Mutating a minibinder against a PrcB C-terminal domain-containing protein

The target is a PrcB C-terminal domain-containing protein from Rhodobacterales, possibly a single domain of it.

Target sequence: MRQPKTLVRCLAVLSMLATTACNAQNHSGEDQSERKMSFSRPTDDCPVIESSHWVAKLTPASHDGPPPILFVSGDLTLPTPGYEVDLKIGKADRSAVPTVFVVISATPPDGMVAQVLDTQTVSMTANAPASRLRSVIVICGNTRLFEISDAMIVKDGD

Starting binder sequence: QSGFSKNIREAYEEMMAQIGKFKPSDFPPGFIEAVQKAFKDLGAIEDKFNKKGNVTEEEREEHSRLFDNFFEVASKHNRINWELEKKKAAQ

Co-folded model of the target and the binder:
Amino acid sequence: MRQPKTLVRCLAVLSMLATTACNAQNHSGEDQSERKMSFSRPTDDCPVIESSHWVAKLTPASHDGPPPILFVSGDLTLPTPGYEVDLKIGKADRSAVPTVFVVISATPPDGMVAQVLDTQTVSMTANAPASRLRSVIVICGNTRLFEISDAMIVKDGD
Amino acid sequence: QSGFSKNIREAYEEMMAQIGKFKPSDFPPGFIEAVQKAFKDLGAIEDKFNKKGNVTEEEREEHSRLFDNFFEVASKHNRINWELEKKKAAQ
């Protein structure tokens, strides 16, 4: 079973580039062969290599006011140009101050694939599950890419 | 609305549709233009980033300012629209 750790998976793709250098360092035939199988496991459930510049903003809610809106933005590094990426609000826990998931979907390009890294910006808005959030967790497939803690969530007027 | 994620374009289209339910005079002076400008500027820089694939530090900082501005106008719209819908429902 693959580890669902977002940062490890994104760094693992970058580590494949670094693993090329490490393989030159630590060439031991038996160990290399055994790790080669676990290392070649597919990452097709999350193609994101690295993410950065995550921002979350939450509109205030008042006693007699509109429901809150969550805004999220971040940068994604992808293996090739041409990915169609989207960011959607997902599930939240049932606590009074919930953690909410935001889900990346990334659809690979049709046809020609240039072999250069590509960085795209994703943004979304959605109805927030509550007026306060414990955190926003960014996920891609089974991988958690980043956690935006309450202290990092910007409120209106900040 | 289902509460699923939407692109900034979809959020803007929804805001403009909501604004279209009311008279321009129902909004603060210059507010509708501020919404349109915030979306135009944010959309333009995000389109540029997605075409080039590499973003300078200055461009990243500019995106942050435009995203903040979009958040601010969208927050104001959320409050204004809520108040206008309440008035309409009370009539």

All structures and effects on binding described here are computed predictions, not measurements.

Is p.Phe49Asn predicted to make the binder stick better to the target?

Result: Yes, predicted binding improves. Phe49, in the binder's second helix, only grazes target Thr119 and Thr121, and asparagine makes no lasting contact. Binder Glu46 also stops resting against target Thr121, so the contacts do not explain the gain. This mutant becomes the parent sequence, the best so far and the basis for comparison.

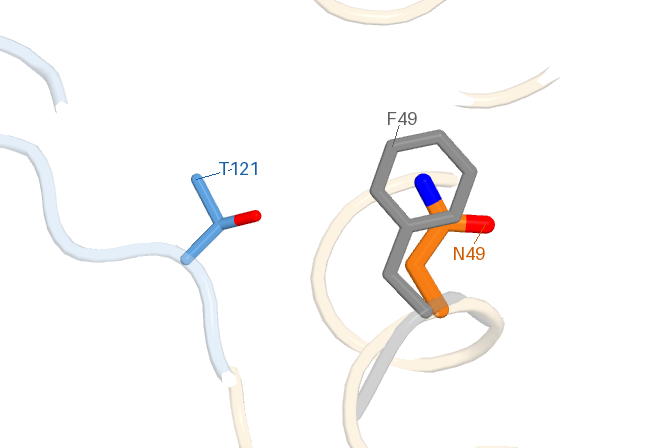
The p.Phe49Asn site beside target Thr121, with the old side chain gray, the new one orange and the target blue. Each close-up shows one of several predicted models, with close polar atoms joined by dashes; the description keeps to bonds found in a majority of the models.

Does p.Gln1Asn/p.Gly20Lys make this binder stickier?

Result: No, it is predicted to be about equally sticky. The binder shifts on the target, but neither position 1, in a loop, nor position 20, in the first helix, makes a steady contact before or after. The parent sequence stays.

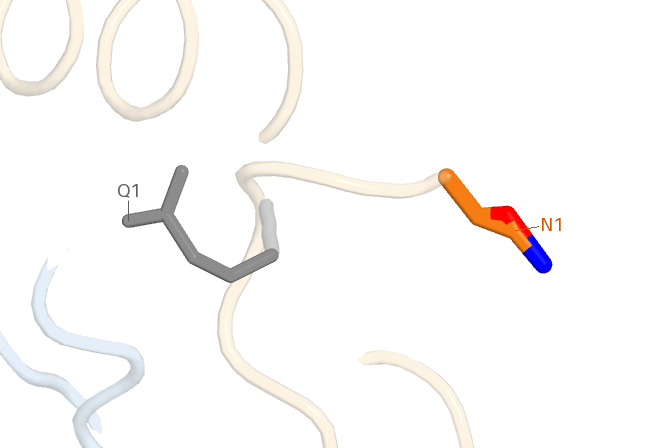
The p.Gln1Asn site, with the old binder laid onto the new pose and no target residue near enough to draw.

If you tried p.Asn7Trp/p.Phe70Tyr, what outcome would you anticipate?

Result: An improvement in predicted binding. In the binder's first helix, Asn7 touches only target Met124, whereas the broad tryptophan ring covers target Ser123 and Met124 and hydrogen bonds to the backbone of the former. In the third helix, binder Tyr70 keeps the contact with target Phe71 and adds a hydrogen bond to target Thr125. Binder Ile8 loses touch with target Ser123. Either mutation could account for the gain, and both enter the parent sequence.

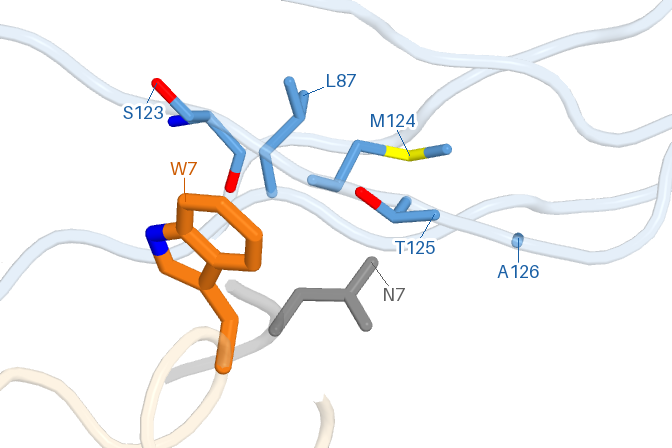
The p.Asn7Trp site with target Ser123, Met124 and Thr125.

If we swap in p.His63Gln, does the binder hold on any differently?

Result: Not really; the modelled hold is much as before. His63, in the binder's third helix, lies against target Thr121, and glutamine hydrogen bonds to it instead. Binder Arg60 gains packing with target Asp75, but binder Trp7 leaves target Met124 and binder Glu46 loses its hydrogen bond to target Ser123. These changes may cancel out. The mutation is not kept.

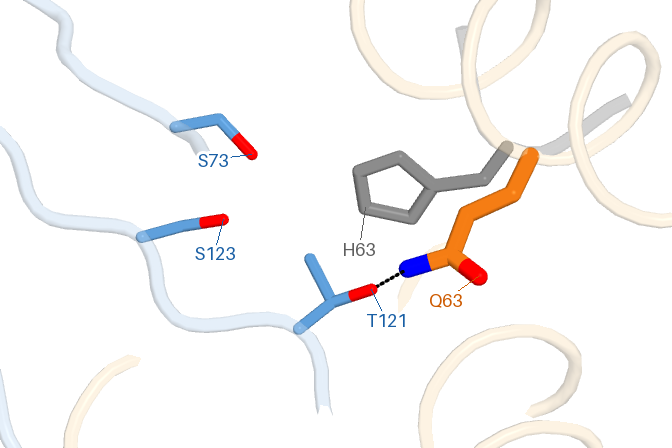
The p.His63Gln site with target Ser73, Thr121 and Ser123.

Could p.Tyr70Leu cost the binder some of its grip?

Result: No, the predicted grip tightens. Leucine gives up the hydrogen bond to target Thr125 but still meets target Phe71. Binder Trp7, Asp68 and Trp82 gain packing against target Thr125, Lys57 and Pro67, respectively, so a smaller nonpolar side chain may let the surrounding interface settle closer. Leu70 joins the parent sequence.

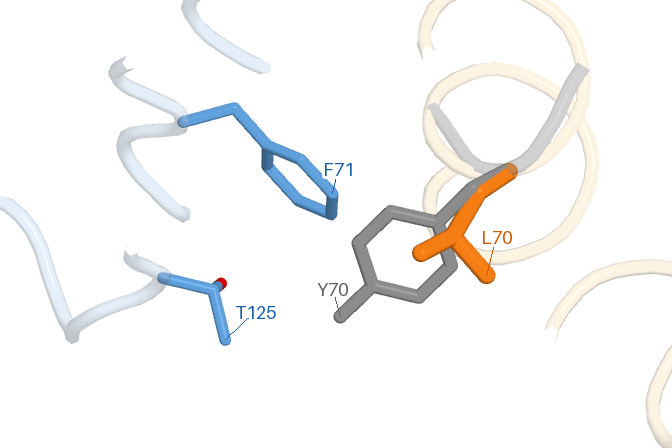
The p.Tyr70Leu site with target Phe71 and Thr125.

Does p.Asn50Ser/p.Leu70Arg hurt or help binding?

Result: It hurts predicted binding greatly. Asn50, in the binder's second helix, rests on target Gln120 and hydrogen bonds to the backbone of target Thr121, while the shorter serine only bonds to that glutamine. Binder Arg70 trades nonpolar contact with target Phe71 for a hydrogen bond to target Thr125, and binder Trp7 and Asp68 lose some packing. The new bonds seem a poor exchange, though neither mutation can be blamed alone. Both are dropped.

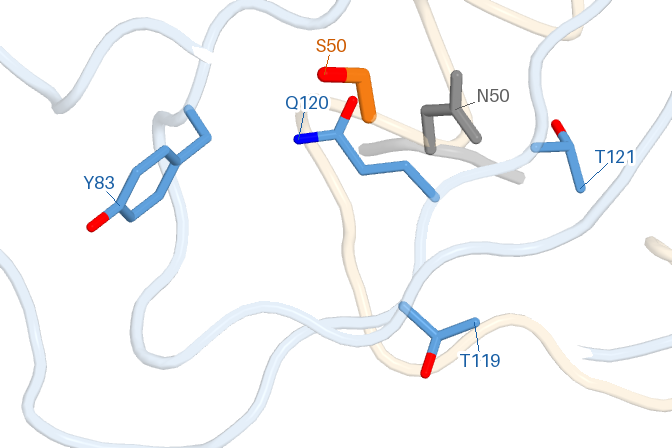
The p.Asn50Ser site with target Tyr83, Thr119, Gln120 and Thr121.

In your view, does p.His63Phe make the binder stick better?

Result: No, predicted binding is far worse. The mutant cannot be placed reliably on the target, so its contacts are unknown. Since histidine and glutamine both serve beside target Thr121, this spot may prefer a polar side chain to a larger, nonpolar ring. The parent sequence keeps His63.

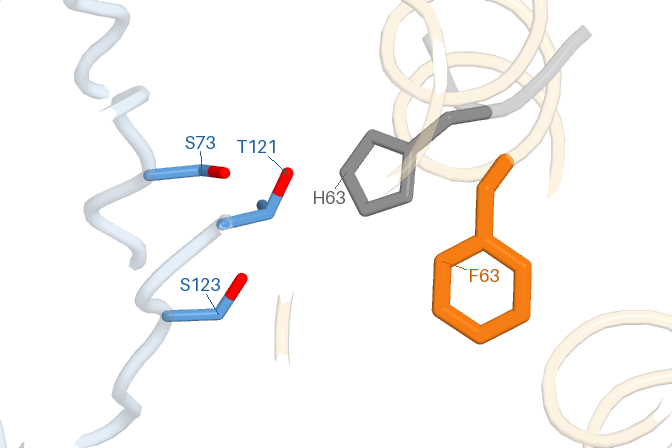
The p.His63Phe mutant laid onto the parent's pose, with target Ser73, Thr121 and Ser123.

Does p.Arg79Gln/p.Lys86Gly make this binder stickier?

Result: No, it is predicted to be far less sticky. Both positions lie late in the binder's third helix. Residue 79 only brushes target Pro66 either way, while glycine removes the salt bridge from binder Lys86 to target Asp64. Losing that charge pair and putting flexible glycine in a helix are plausible causes, but the mutations are not tested separately. Neither is kept.

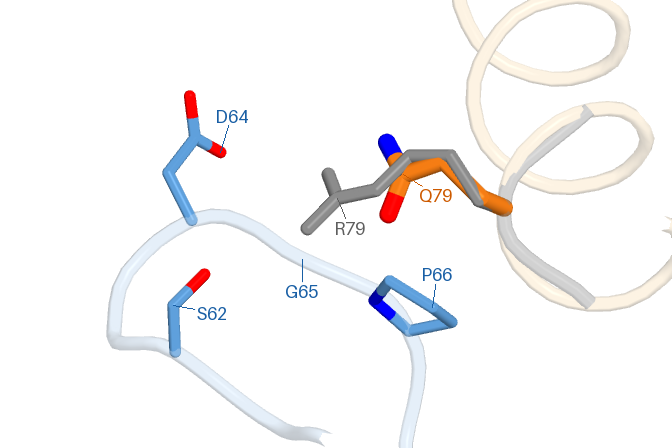
The p.Arg79Gln site with target Ser62, Asp64, Gly65 and Pro66.

What would you anticipate from p.Asn50Glu?

Result: A decline in computed binding. Glutamate still lies against target Gln120, but hydrogen bonds to the backbone of target Val85 in place of Thr121. Binder Asn54, Val55 and Phe67 pick up contacts, while binder Asp68 loses packing with target Lys57. The original backbone bond may position the binder better than these substitutes do. The parent sequence keeps Asn50.

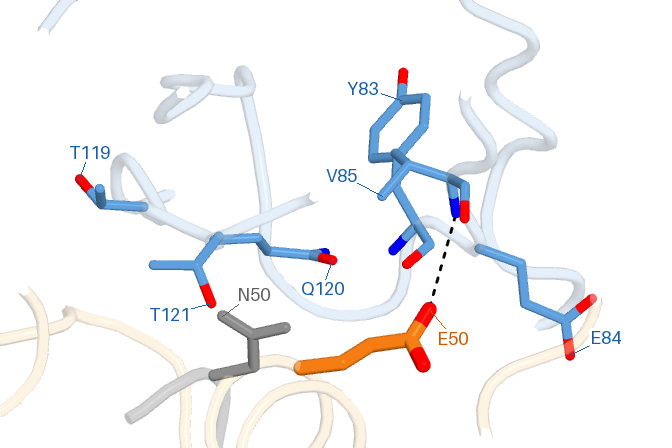
The p.Asn50Glu site with target Val85, Gln120 and Thr121.

With p.Phe71Glu swapped in, does the binder hold on any differently?

Result: Yes, it loses much of its predicted hold. The binder's own Phe71, in the third helix, nestles among target Lys57, Leu58, Thr59, Phe71 and Asp156. The mutant has no trustworthy placement, probably because it lacks the ring that fills this site; a negative charge near target Asp156 may add to the cost. It is set aside.

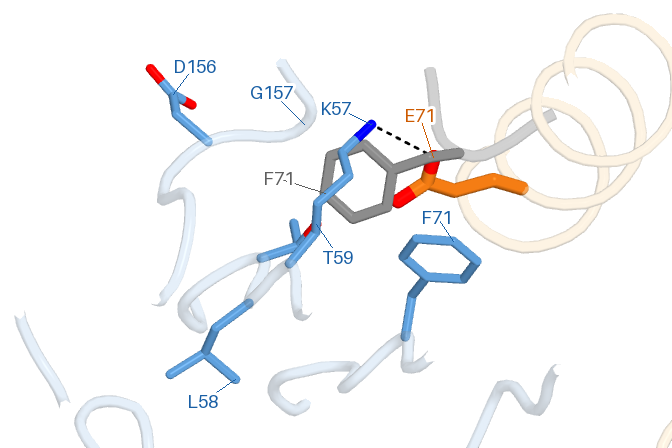
The p.Phe71Glu site with target Lys57, Leu58, Thr59, Phe71 and Asp156.

Could p.Trp7Gln cost the binder some grip?

Result: Yes, the predicted grip loosens. Binder Trp7 spans target Ser123, Met124 and Thr125, whereas glutamine rests only on the methionine and hydrogen bonds to the threonine's backbone. Other hydrogen bonds form, but binder Asn50 loses its bond to the backbone of target Thr121. This lone mutation suggests that broad coverage of the strand is worth more than a small polar contact. Trp7 stays in the parent sequence.

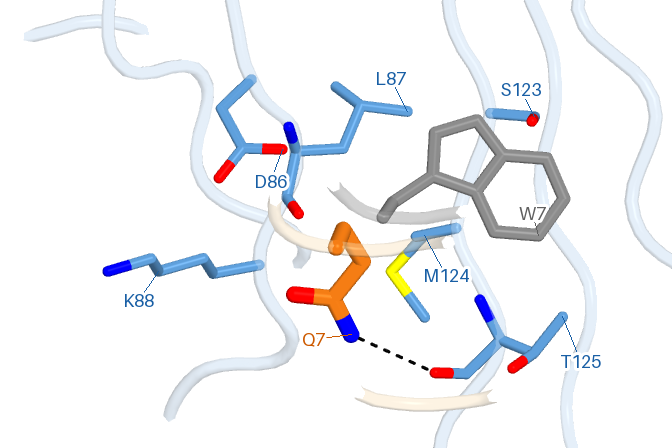
The p.Trp7Gln site with target Ser123, Met124 and Thr125.

Does p.Phe71Leu hurt or help?

Result: It hurts modelled binding severely, and no dependable bound arrangement emerges. Leucine is nonpolar but smaller than phenylalanine, so greasiness alone appears insufficient for the patch around target Lys57, Thr59 and Phe71. The parent sequence is unchanged.

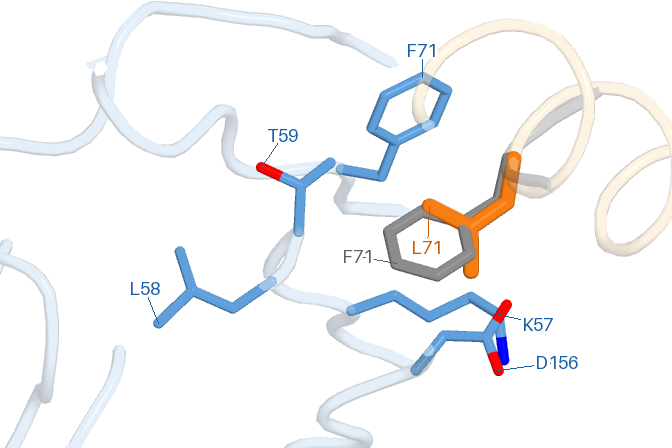
The p.Phe71Leu mutant laid onto the parent's pose, with target Lys57, Thr59 and Phe71.

Would you say p.Asp68Leu/p.Leu70Phe makes the binder stick better?

Result: No, predicted binding is far worse, and the binder's placement is uncertain. Leucine cannot form the salt bridge that Asp68, in the binder's third helix, makes with target Lys57. Phenylalanine at 70 restores bulk beside target Phe71, but the starting binder accommodates it, so the lost charge is the likelier, though unproven, cause. Neither mutation is kept.

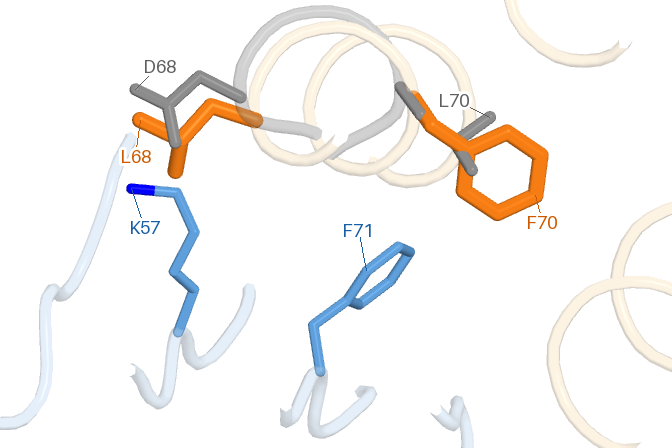
The p.Asp68Leu/p.Leu70Phe mutant laid onto the parent's pose, with target Lys57 and Phe71.

Does p.Ala74Met/p.Trp82Arg make this binder stickier?

Result: No, it is computed to be much less sticky. In the binder's third helix, Met74 keeps alanine's contact with target Phe71 and also reaches target Ile69. Binder Trp82 lies on the target loop of Gly65, Pro66 and Pro67, whereas arginine merely skims target Ser62. Binder Asn50 also loses its contacts with target Gln120 and Thr121. Aromatic rings stack well on proline, so the missing tryptophan may matter, but methionine could also displace the helix. Both mutations are dropped.

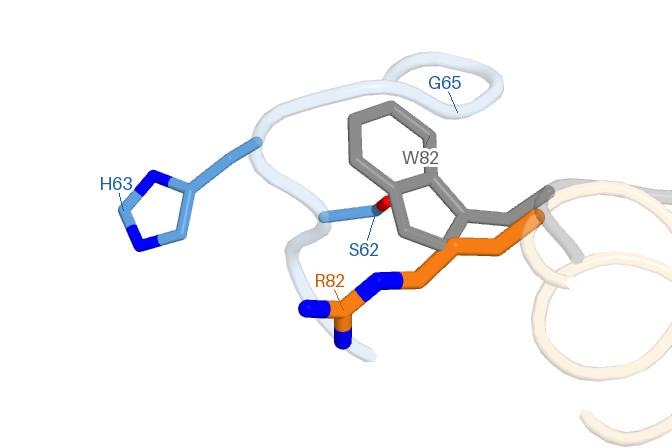
The p.Trp82Arg site, with the old binder laid onto the new pose, beside target Ser62, His63 and Gly65.

If you tried p.Trp7Asn/p.Arg60Asn, what would you expect?

Result: A steep decline in predicted binding. Binder Asn7, like glutamine there, touches target Met124 and bonds to the backbone of target Thr125, covering less of the strand. Arg60, in the binder's third helix, lies against target His53 and forms a salt bridge with target Asp75, and the short, neutral asparagine scarcely reaches either. Both losses may contribute. The parent sequence stands.

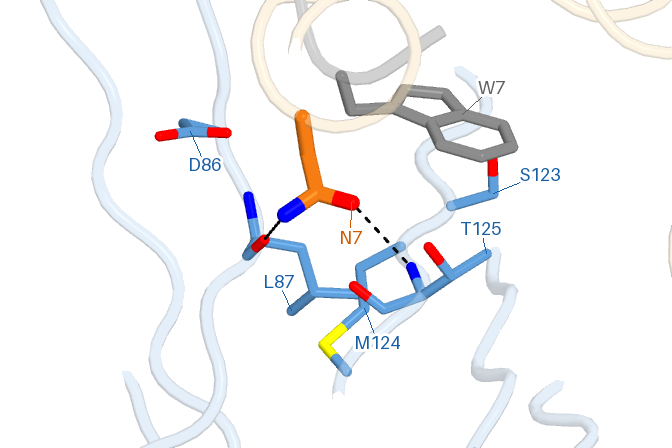
The p.Trp7Asn site with target Ser123, Met124 and Thr125.

If we swap in p.Phe67Leu/p.Phe71Trp, does the hold change?

Result: Yes, the predicted hold weakens sharply, leaving no reliable complex to inspect. Phe67, in the binder's third helix, normally covers target Val55, Lys57, Phe71, Val72 and Ser73. Leucine may underfill that patch, and tryptophan one turn along may overfill the adjoining one, but their effects cannot be separated. Neither is carried forward.

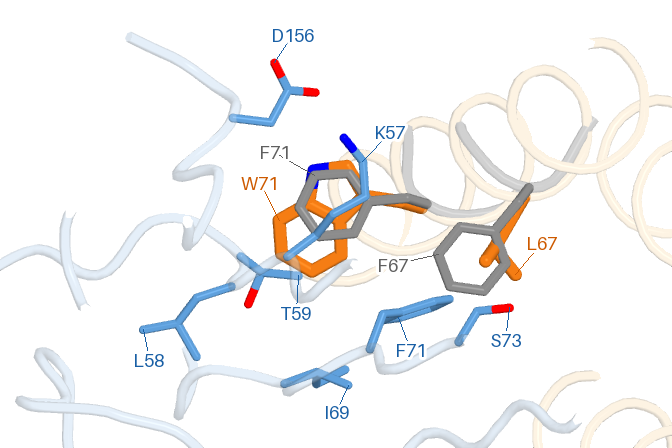
The p.Phe67Leu/p.Phe71Trp mutant laid onto the parent's pose, with target Lys57, Thr59, Phe71 and Ser73.

Could p.Trp7Lys/p.Trp82Ile cost the binder some grip?

Result: Yes, the predicted grip loosens greatly, and where the mutant sits is unclear. It lacks both the ring on the target's Ser123 to Thr125 strand and the ring on its Gly65 to Pro67 loop. Flexible lysine and compact isoleucine probably cannot replace those flat surfaces, though each one's share is unknown. The parent sequence is retained.

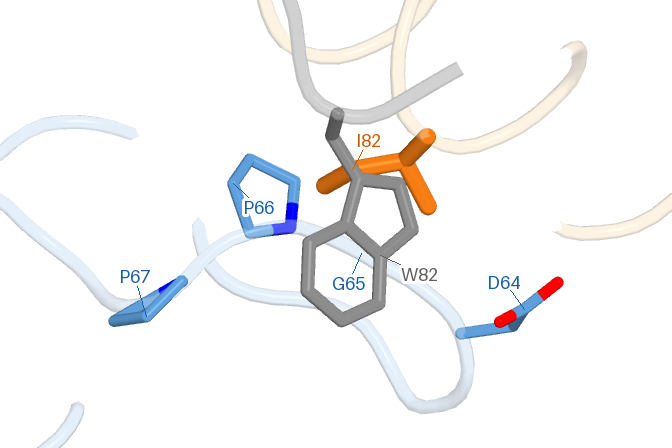
The p.Trp82Ile site, with the mutant laid onto the parent's pose, beside target Asp64, Gly65, Pro66 and Pro67.

The best design overall differs from the start by p.Asn7Trp/p.Phe49Asn/p.Phe70Leu. It is predicted to bind far better, with a confidently modelled interface.

Final binder sequence: QSGFSKWIREAYEEMMAQIGKFKPSDFPPGFIEAVQKAFKDLGAIEDKNNKKGNVTEEEREEHSRLFDNLFEVASKHNRINWELEKKKAAQ

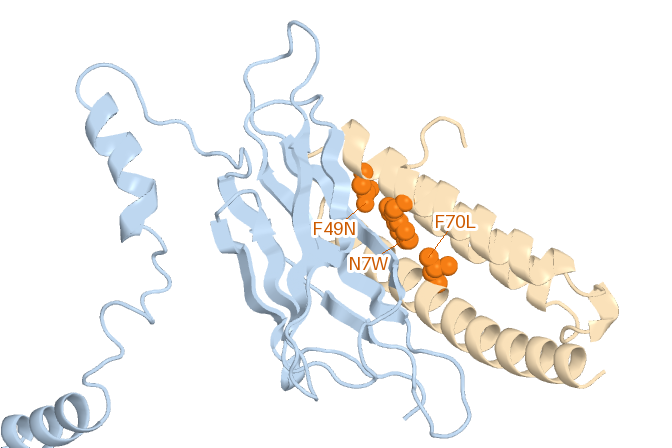
The whole final complex, with the target pale blue, the binder pale orange and the side chains that differ from the start as orange spheres.

What does this target want from a binder?

The predictions favor a helix laid across the target's strands, with binder Phe67, Leu70 and Phe71 gathered around target Phe71. Position 71 does best with phenylalanine, while position 70 prefers leucine to tyrosine. Tryptophan at binder position 7 covers the target's Ser123 to Thr125 strand. Near target Thr121, the binder does best with polar side chains: asparagine at 49 and 50, and histidine or glutamine at 63.

Binder Trp82 on the target's proline-containing loop also appears worth keeping, as do the salt bridges from binder Arg60, Asp68 and Lys86 to target Asp75, Lys57 and Asp64, respectively, although that evidence comes only from paired mutations.

The predictions argue against leucine or glutamate at binder position 71, phenylalanine at 63, glutamate at 50, and giving up broad packing at 7 for a hydrogen bond.